# Side-chain swaps in a minibinder against a MarR family protein

The target is a bacterial MarR family protein.

Target sequence: MSGRFRYRRVYDDASSADEARVLVDRVWPRGVRKEELDLTEWLREVAPSTELRQWYSHQPEKFAEFRRRYRAQLRAPDRRRAVEHLDELARRGDVVLLTATRDADHSQAAVLAEWLNERQP

Starting binder sequence: QYTPEELGFALKMIANEADDDAEIVESEDLAAGVKSTPAQRAQRRQQRRQQRRQRYQQARRQYLQALRQAQ

Computed backbone of the complex, before any changes:
Amino acid sequence: MSGRFRYRRVYDDASSADEARVLVDRVWPRGVRKEELDLTEWLREVAPSTELRQWYSHQPEKFAEFRRRYRAQLRAPDRRRAVEHLDELARRGDVVLLTATRDADHSQAAVLAEWLNERQP
Amino acid sequence: QYTPEELGFALKMIANEADDDAEIVESEDLAAGVKSTPAQRAQRRQQRRQQRRQRYQQARRQYLQALRQAQ
């Protein structure tokens, strides 16, 4: 089973496809207008808590612990609806998770994509 | 059927959302391409606080119930 979730930066070139484009940052990307992203949805509810985001501060040496803590947040009851919504989108087609984070491979978008793909049949 | 641990974690996460209300309200302006007045931003922060209070109380009721069932 191939995963239906991918991730990329909002600033990277996109190969347009019939996929849902979901922004998963808590705050809007600097220097980007809404019409430039052609978003399906801005889903702030799945982003890491502010406490976790501030603790991580995009320090790659902390990524393993950030991943562990963020995955725990994704299992919490208050994230259930947002996660189910993402699962529903993936049943209709591929989903790309968008982030403004400079190092996307060590971002919440990467962790979220990995976690959601593990849950796919 | 959440455990007390999971519900306690959710309570902490909901409470901590308050720390970024101002940043989120400003970010919503950027996304919409508008510049809200101070009164409009204050109203949106109040709405977020009220909604967060409701979510917190709902989760707290579930937490207390889960604690009783775990004994």

All structures and binding outcomes here are computational predictions, and none has been measured.

## 1. Position 23

The first mutant swaps E to Y at position 23, in the binder's first helix. E23 rests against target V27 and forms a salt bridge with target R53. Predicted binding is reduced, so the start remains the running best. No reliable bound arrangement emerges; the bulky ring may fit poorly here.

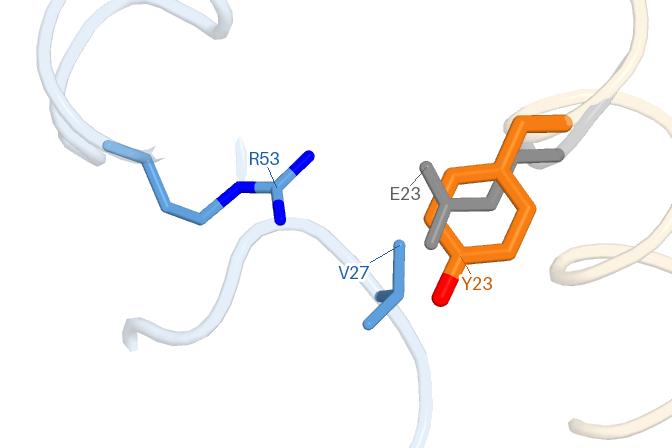
E to Y at position 23 beside target V27 and R53, with the old side chain gray, the new one orange and target residues blue. Each close-up shows one of several predicted models, with close polar atoms joined by dashes; the text goes by what most predictions agree on, which may be fewer bonds.

## 2. Position 9

Next comes F to I at position 9, where the ring contacts target A72 and Q73. Predicted binding is much stronger, and the swap is carried forward. I9 touches target Q73 and A76, suggesting that a smaller, branched hydrophobic group suits this surface better.

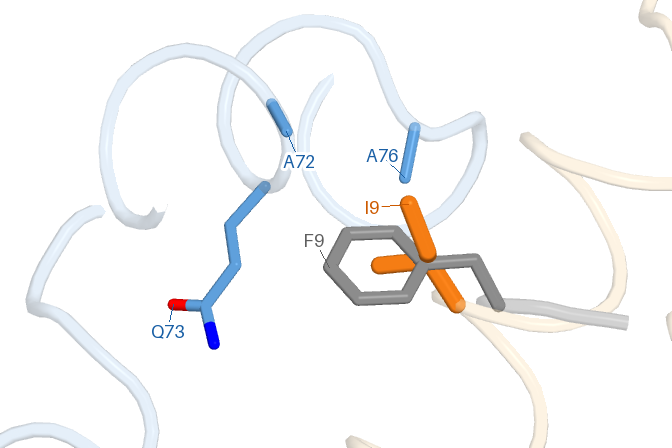
F to I at position 9, with target A72, Q73 and A76.

## 3. Positions 10, 23 and 57

This mutant combines A to L at position 10, E to I at position 23 and Q to R at position 57. A10 touches target P77, E23 meets target V27 and R53, and Q57, in the second helix, has no lasting partner. It comes out behind the running best in the prediction. L10 additionally reaches target D78, I23 keeps only V27, and R57 stays free. Nearby binder residues I9, K12 and I14 lose contacts, possibly through crowding, though no swap is isolated.

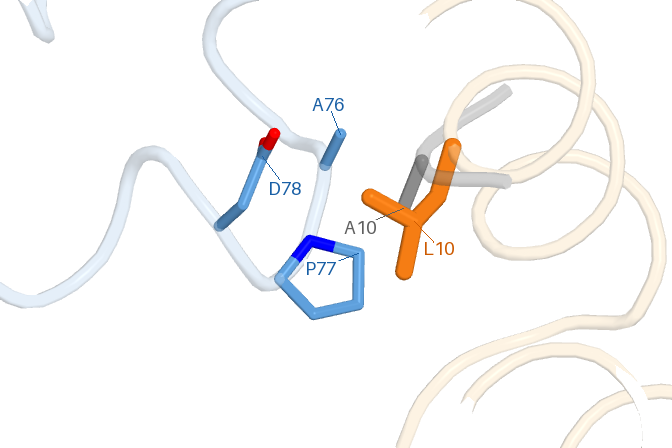
A to L at position 10, with target A76, P77 and D78.

## 4. Positions 6, 23 and 31

The swaps are E to K at positions 6 and 23, and A to G at position 31. E6 grazes target R75, A76 and P77, E23 pairs with target R53, and A31 sits against target W28 and W42. Predicted binding is greatly reduced. K6 lies against target R75, K23 approaches R53, and G31 hardly reaches the tryptophans. Charge repulsion and lost packing could both contribute.

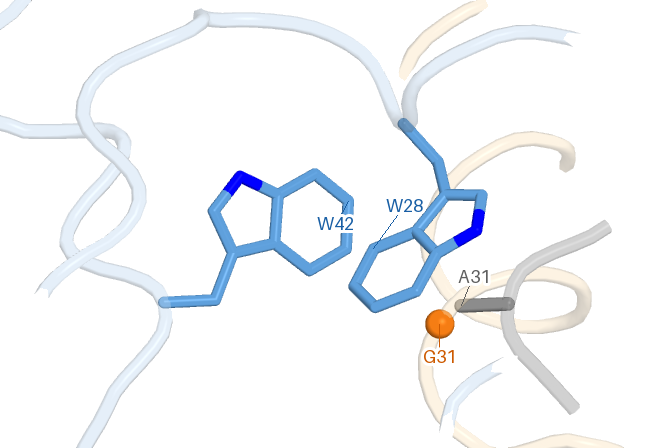
A to G at position 31, with target W28 and W42.

## 5. Position 6

Here E to K at position 6 is made alone, replacing the glutamate that skims target R75, A76 and P77. The mutant is predicted to bind far more weakly. K6 brushes the same residues, and binder S27 adds a contact with target W42. These contacts do not explain the drop, although positive charge near R75 may be unfavorable.

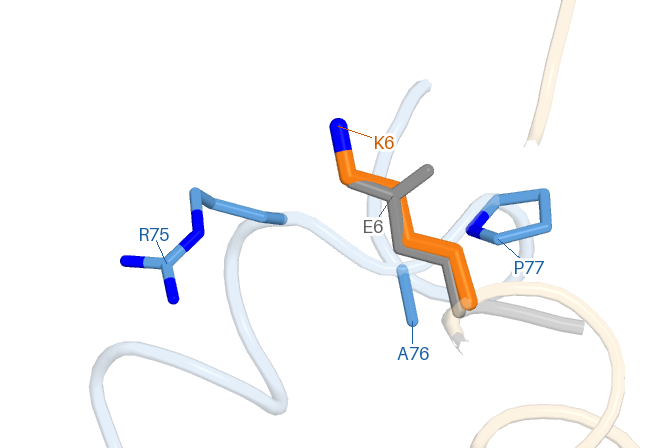
E to K at position 6, with target R75, A76 and P77.

## 6. Position 28

The swap is E to F at position 28, whose glutamate forms a salt bridge with target R44. Predicted binding is weaker. F28 lies against target W42 and R44, while binder S27 gains packing with target W28 and W42. The added contact apparently cannot replace the charge pair.

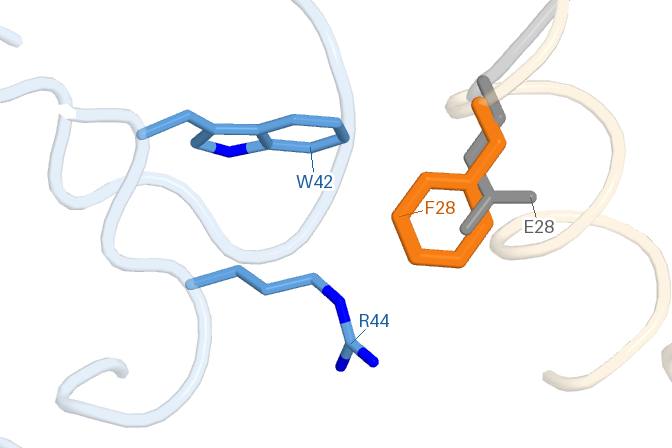
E to F at position 28, with target W42 and R44.

## 7. Positions 2, 12 and 30

This mutant carries Y to E at position 2, K to R at position 12 and L to F at position 30. Y2, in a loop, touches target P77, K12 pairs with target E51, and L30 meets target W28. It falls far behind in the prediction. The binder cannot be placed with confidence, and the responsible swap is unknown.

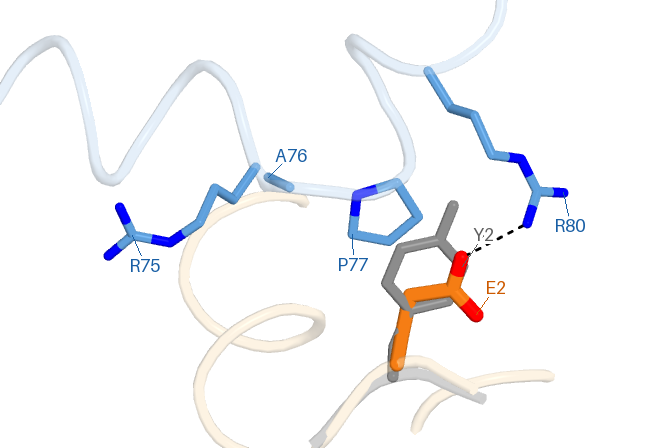
Y to E at position 2, with target R75, A76, P77 and R80.

## 8. Positions 16 and 19

N to D at position 16 accompanies D to K at position 19. N16 hydrogen-bonds to target E51, while D19 has no persistent contact. Predicted binding is improved, and both swaps join the running best. D16 nestles against target T50 and E51 and hydrogen-bonds to their backbone, while K19 grazes both. Those bonds may outweigh D16's proximity to negative E51 and the loss of binder K12's salt bridge, but neither swap is tested alone.

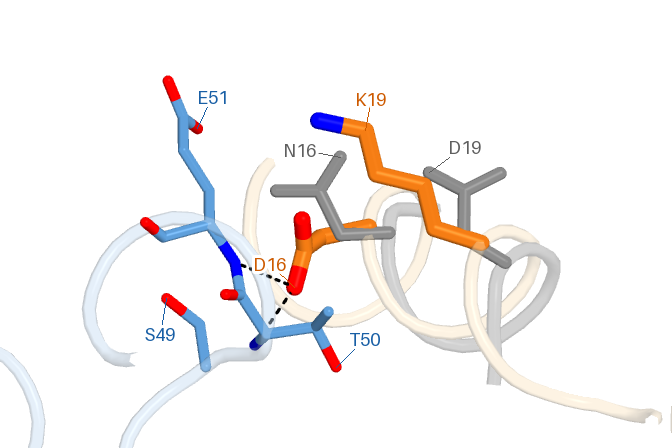
N to D at position 16 and D to K at position 19, with target S49, T50 and E51.

## 9. Positions 16, 20 and 31

The swaps are D to Q at position 16, D to P at position 20 and A to R at position 31. D16 bonds to the target backbone, D20 bridges target R26 and R53 and hydrogen-bonds to T50, and A31 meets target W28 and W42. Predicted binding is much weaker. No dependable complex is modelled. Proline removes the salt bridges and may distort the helix, though the other swaps could also matter.

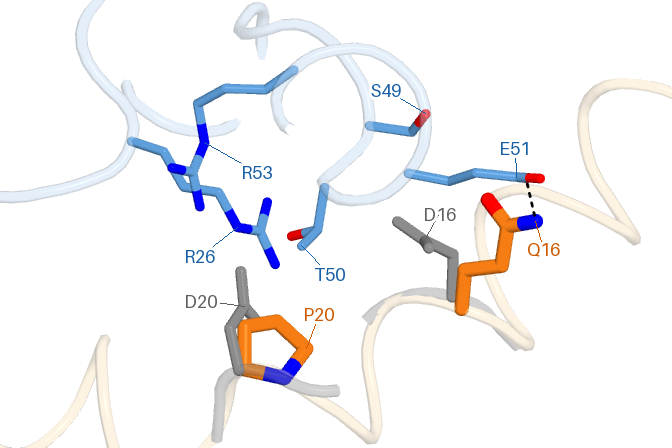
D to Q at position 16 and D to P at position 20, with target R26, S49, T50, E51 and R53.

## 10. Position 24

I to L at position 24 alters a side chain resting on target R26. Predicted binding is essentially unchanged, and the running best stays. L24 also touches R26, so the two isomers appear interchangeable here.

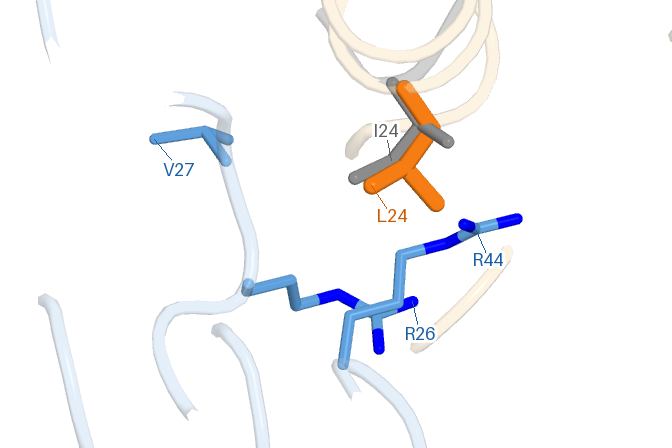
I to L at position 24, with target R26, V27 and R44.

## 11. Position 30

L to V at position 30 shortens a residue that contacts target W28. The mutant comes out about level in the prediction and is not kept. V30 still reaches W28, which probably explains the tolerance.

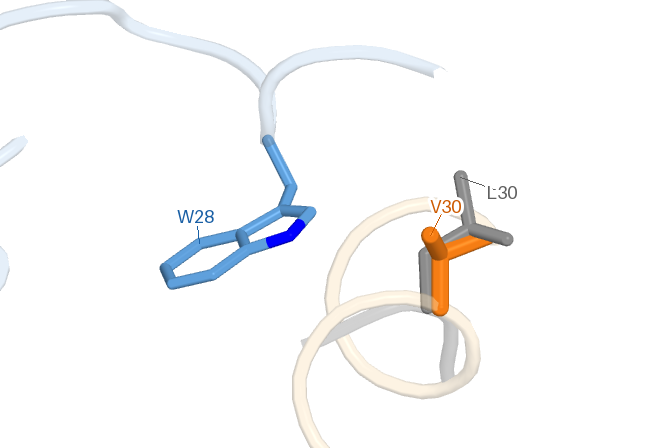
L to V at position 30, with target W28.

## 12. Positions 13 and 40

This mutant pairs M to E at position 13 with Q to E at position 40. M13 lies against target Q73 and R79, while Q40 has no stable contact. Predicted binding is sharply reduced. E13 keeps Q73 and forms a salt bridge with R79, but sits near negative target D78, which binder I14 no longer touches. E40 remains free, so lost hydrophobic packing and repulsion at position 13 are the likelier, though unproven, causes.

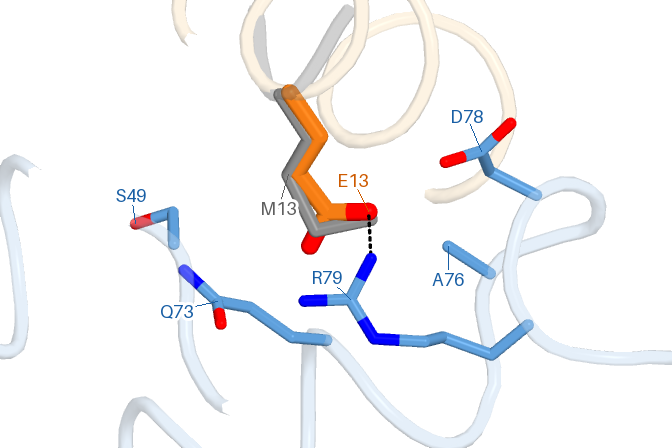
M to E at position 13, with target S49, Q73, A76, D78 and R79.

## 13. Positions 23, 24 and 55

The swaps are E to L at position 23, I to Y at position 24 and R to Y at position 55. E23 and R55 form salt bridges with target R53 and D78 respectively, and I24 touches target R26. The mutant is predicted to bind more weakly. L23 retains target V27, Y24 shifts to target R44, and Y55 disengages. Binder L7 and I14 also lose packing, so the cost may be spread across several sites.

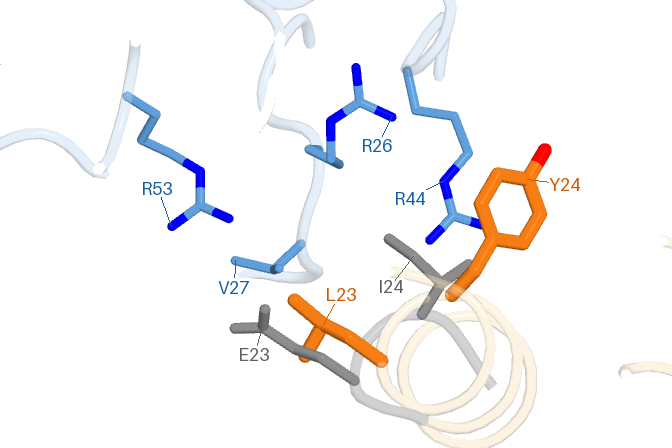
I to Y at position 24 and E to L at position 23, with target R26, V27, R44 and R53.

## 14. Position 48

R to I at position 48 replaces a second-helix arginine near the like-charged target R26 and R44. Predicted binding is about the same, and R48 stays. I48 makes no lasting contact, suggesting that the original repulsion costs little.

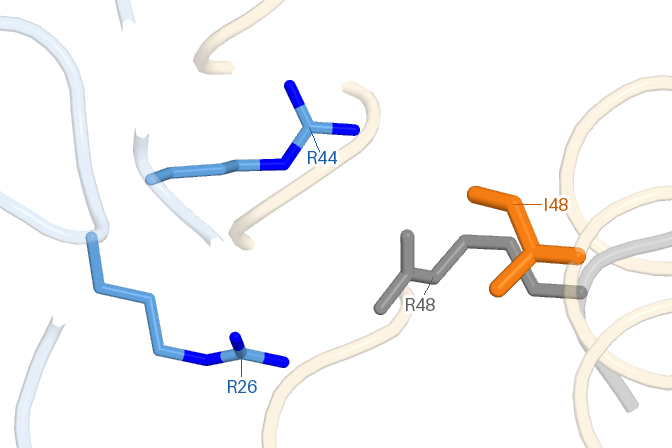
R to I at position 48, with target R26 and R44.

## 15. Position 10

A to I at position 10 enlarges the residue facing target P77. Predicted binding is far weaker. The mutant has no reliable docked position. Since the earlier leucine-containing mutant also fell behind, space here is probably tight.

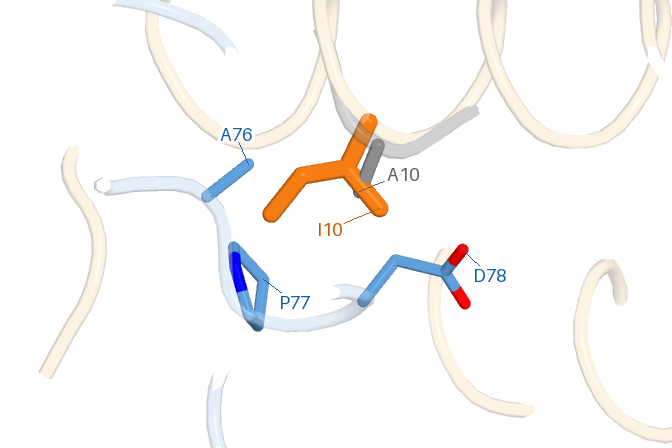
A to I at position 10, with the mutant laid onto the earlier design's pose beside target A76, P77 and D78.

## 16. Position 31

A to L at position 31 enlarges the residue against target W28 and W42. Predicted binding is roughly unchanged, so A31 remains. L31 keeps both tryptophans and adds packing and a backbone hydrogen bond with target K34. Other contacts rearrange, and losses at binder D16, I24 and S27 may offset the gains.

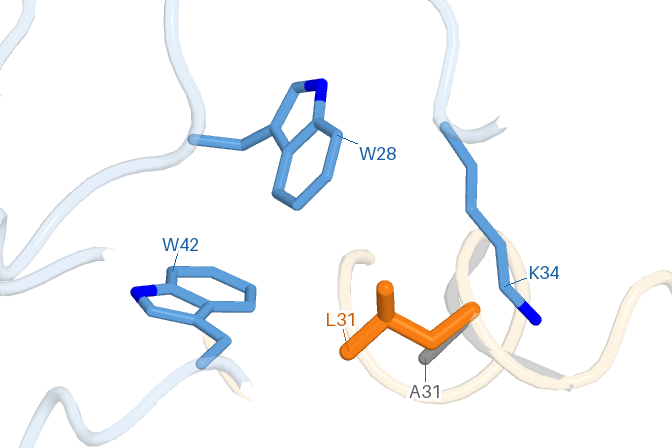
A to L at position 31, with the old binder laid onto the new pose beside target W28, K34 and W42.

## 17. Positions 7, 23 and 24

This mutant combines L to Y at position 7, E to I at position 23 and I to L at position 24. L7 touches target P77, E23 meets target V27 and R53, and I24 contacts target R26. It comes out ahead in the prediction, and all three swaps are kept. Y7 holds P77, I23 keeps V27 without the salt bridge, and L24 spans target R26 and R44. Binder D16, K19 and S27 also gain packing. Since the position 24 swap was neutral alone, the benefit likely involves the others or their combination.

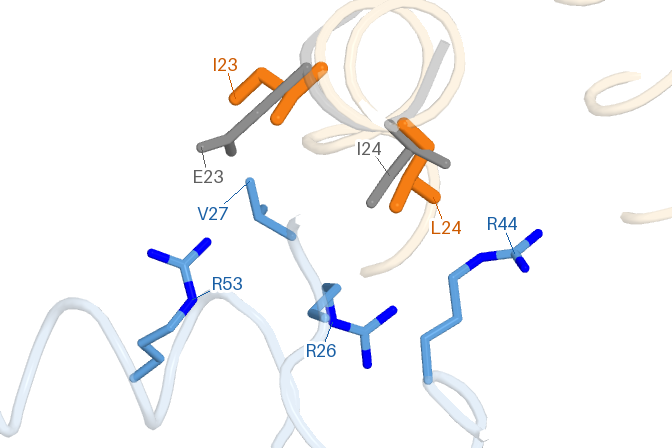
I to L at position 24 and E to I at position 23, with target R26, V27, R44 and R53.

## What the predictions favor

Mutant 17 is the overall best and is predicted to bind far more tightly than the start. It carries the new residues Y7, I9, D16, K19, I23 and L24.

Final sequence: QYTPEEYGIALKMIADEAKDDAILVESEDLAAGVKSTPAQRAQRRQQRRQQRRQRYQQARRQYLQALRQAQ

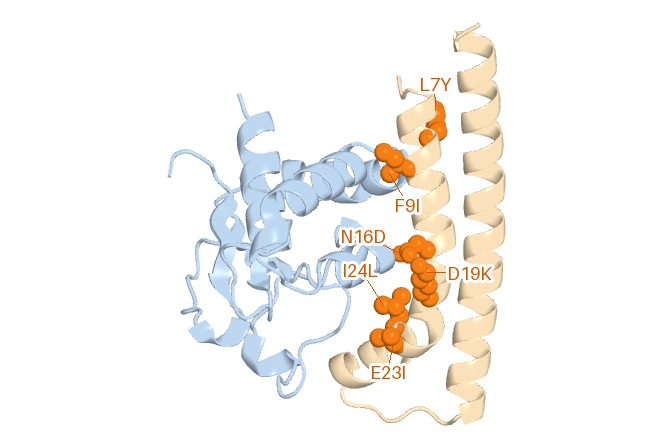
The final complex, with the target pale blue, the binder pale orange and side chains that differ from the start as orange spheres.

The binder's first helix carries most of the modelled interface. Against target A72 to R79, the predictions favor hydrophobic residues of suitable size: isoleucine at position 9, the clearest single gain, alanine at 10 and probably methionine at 13. In the middle they favor polar groups, with binder D16, introduced alongside K19, bonding to the backbone of target T50 and E51, and binder D20 pairing with target R26 and R53. Further along, they favor aliphatic side chains at 23 and 24, at least together with Y7, and glutamate at 28 for target R44. Positions 30 and 31 cover target W28 and tolerate some change in aliphatic size.

The predictions disfavor lysine at 6, added bulk at 10, tyrosine at 23 and phenylalanine at 28. Glutamate at 13 and proline at 20 also look worth avoiding, though that evidence comes only from combined swaps.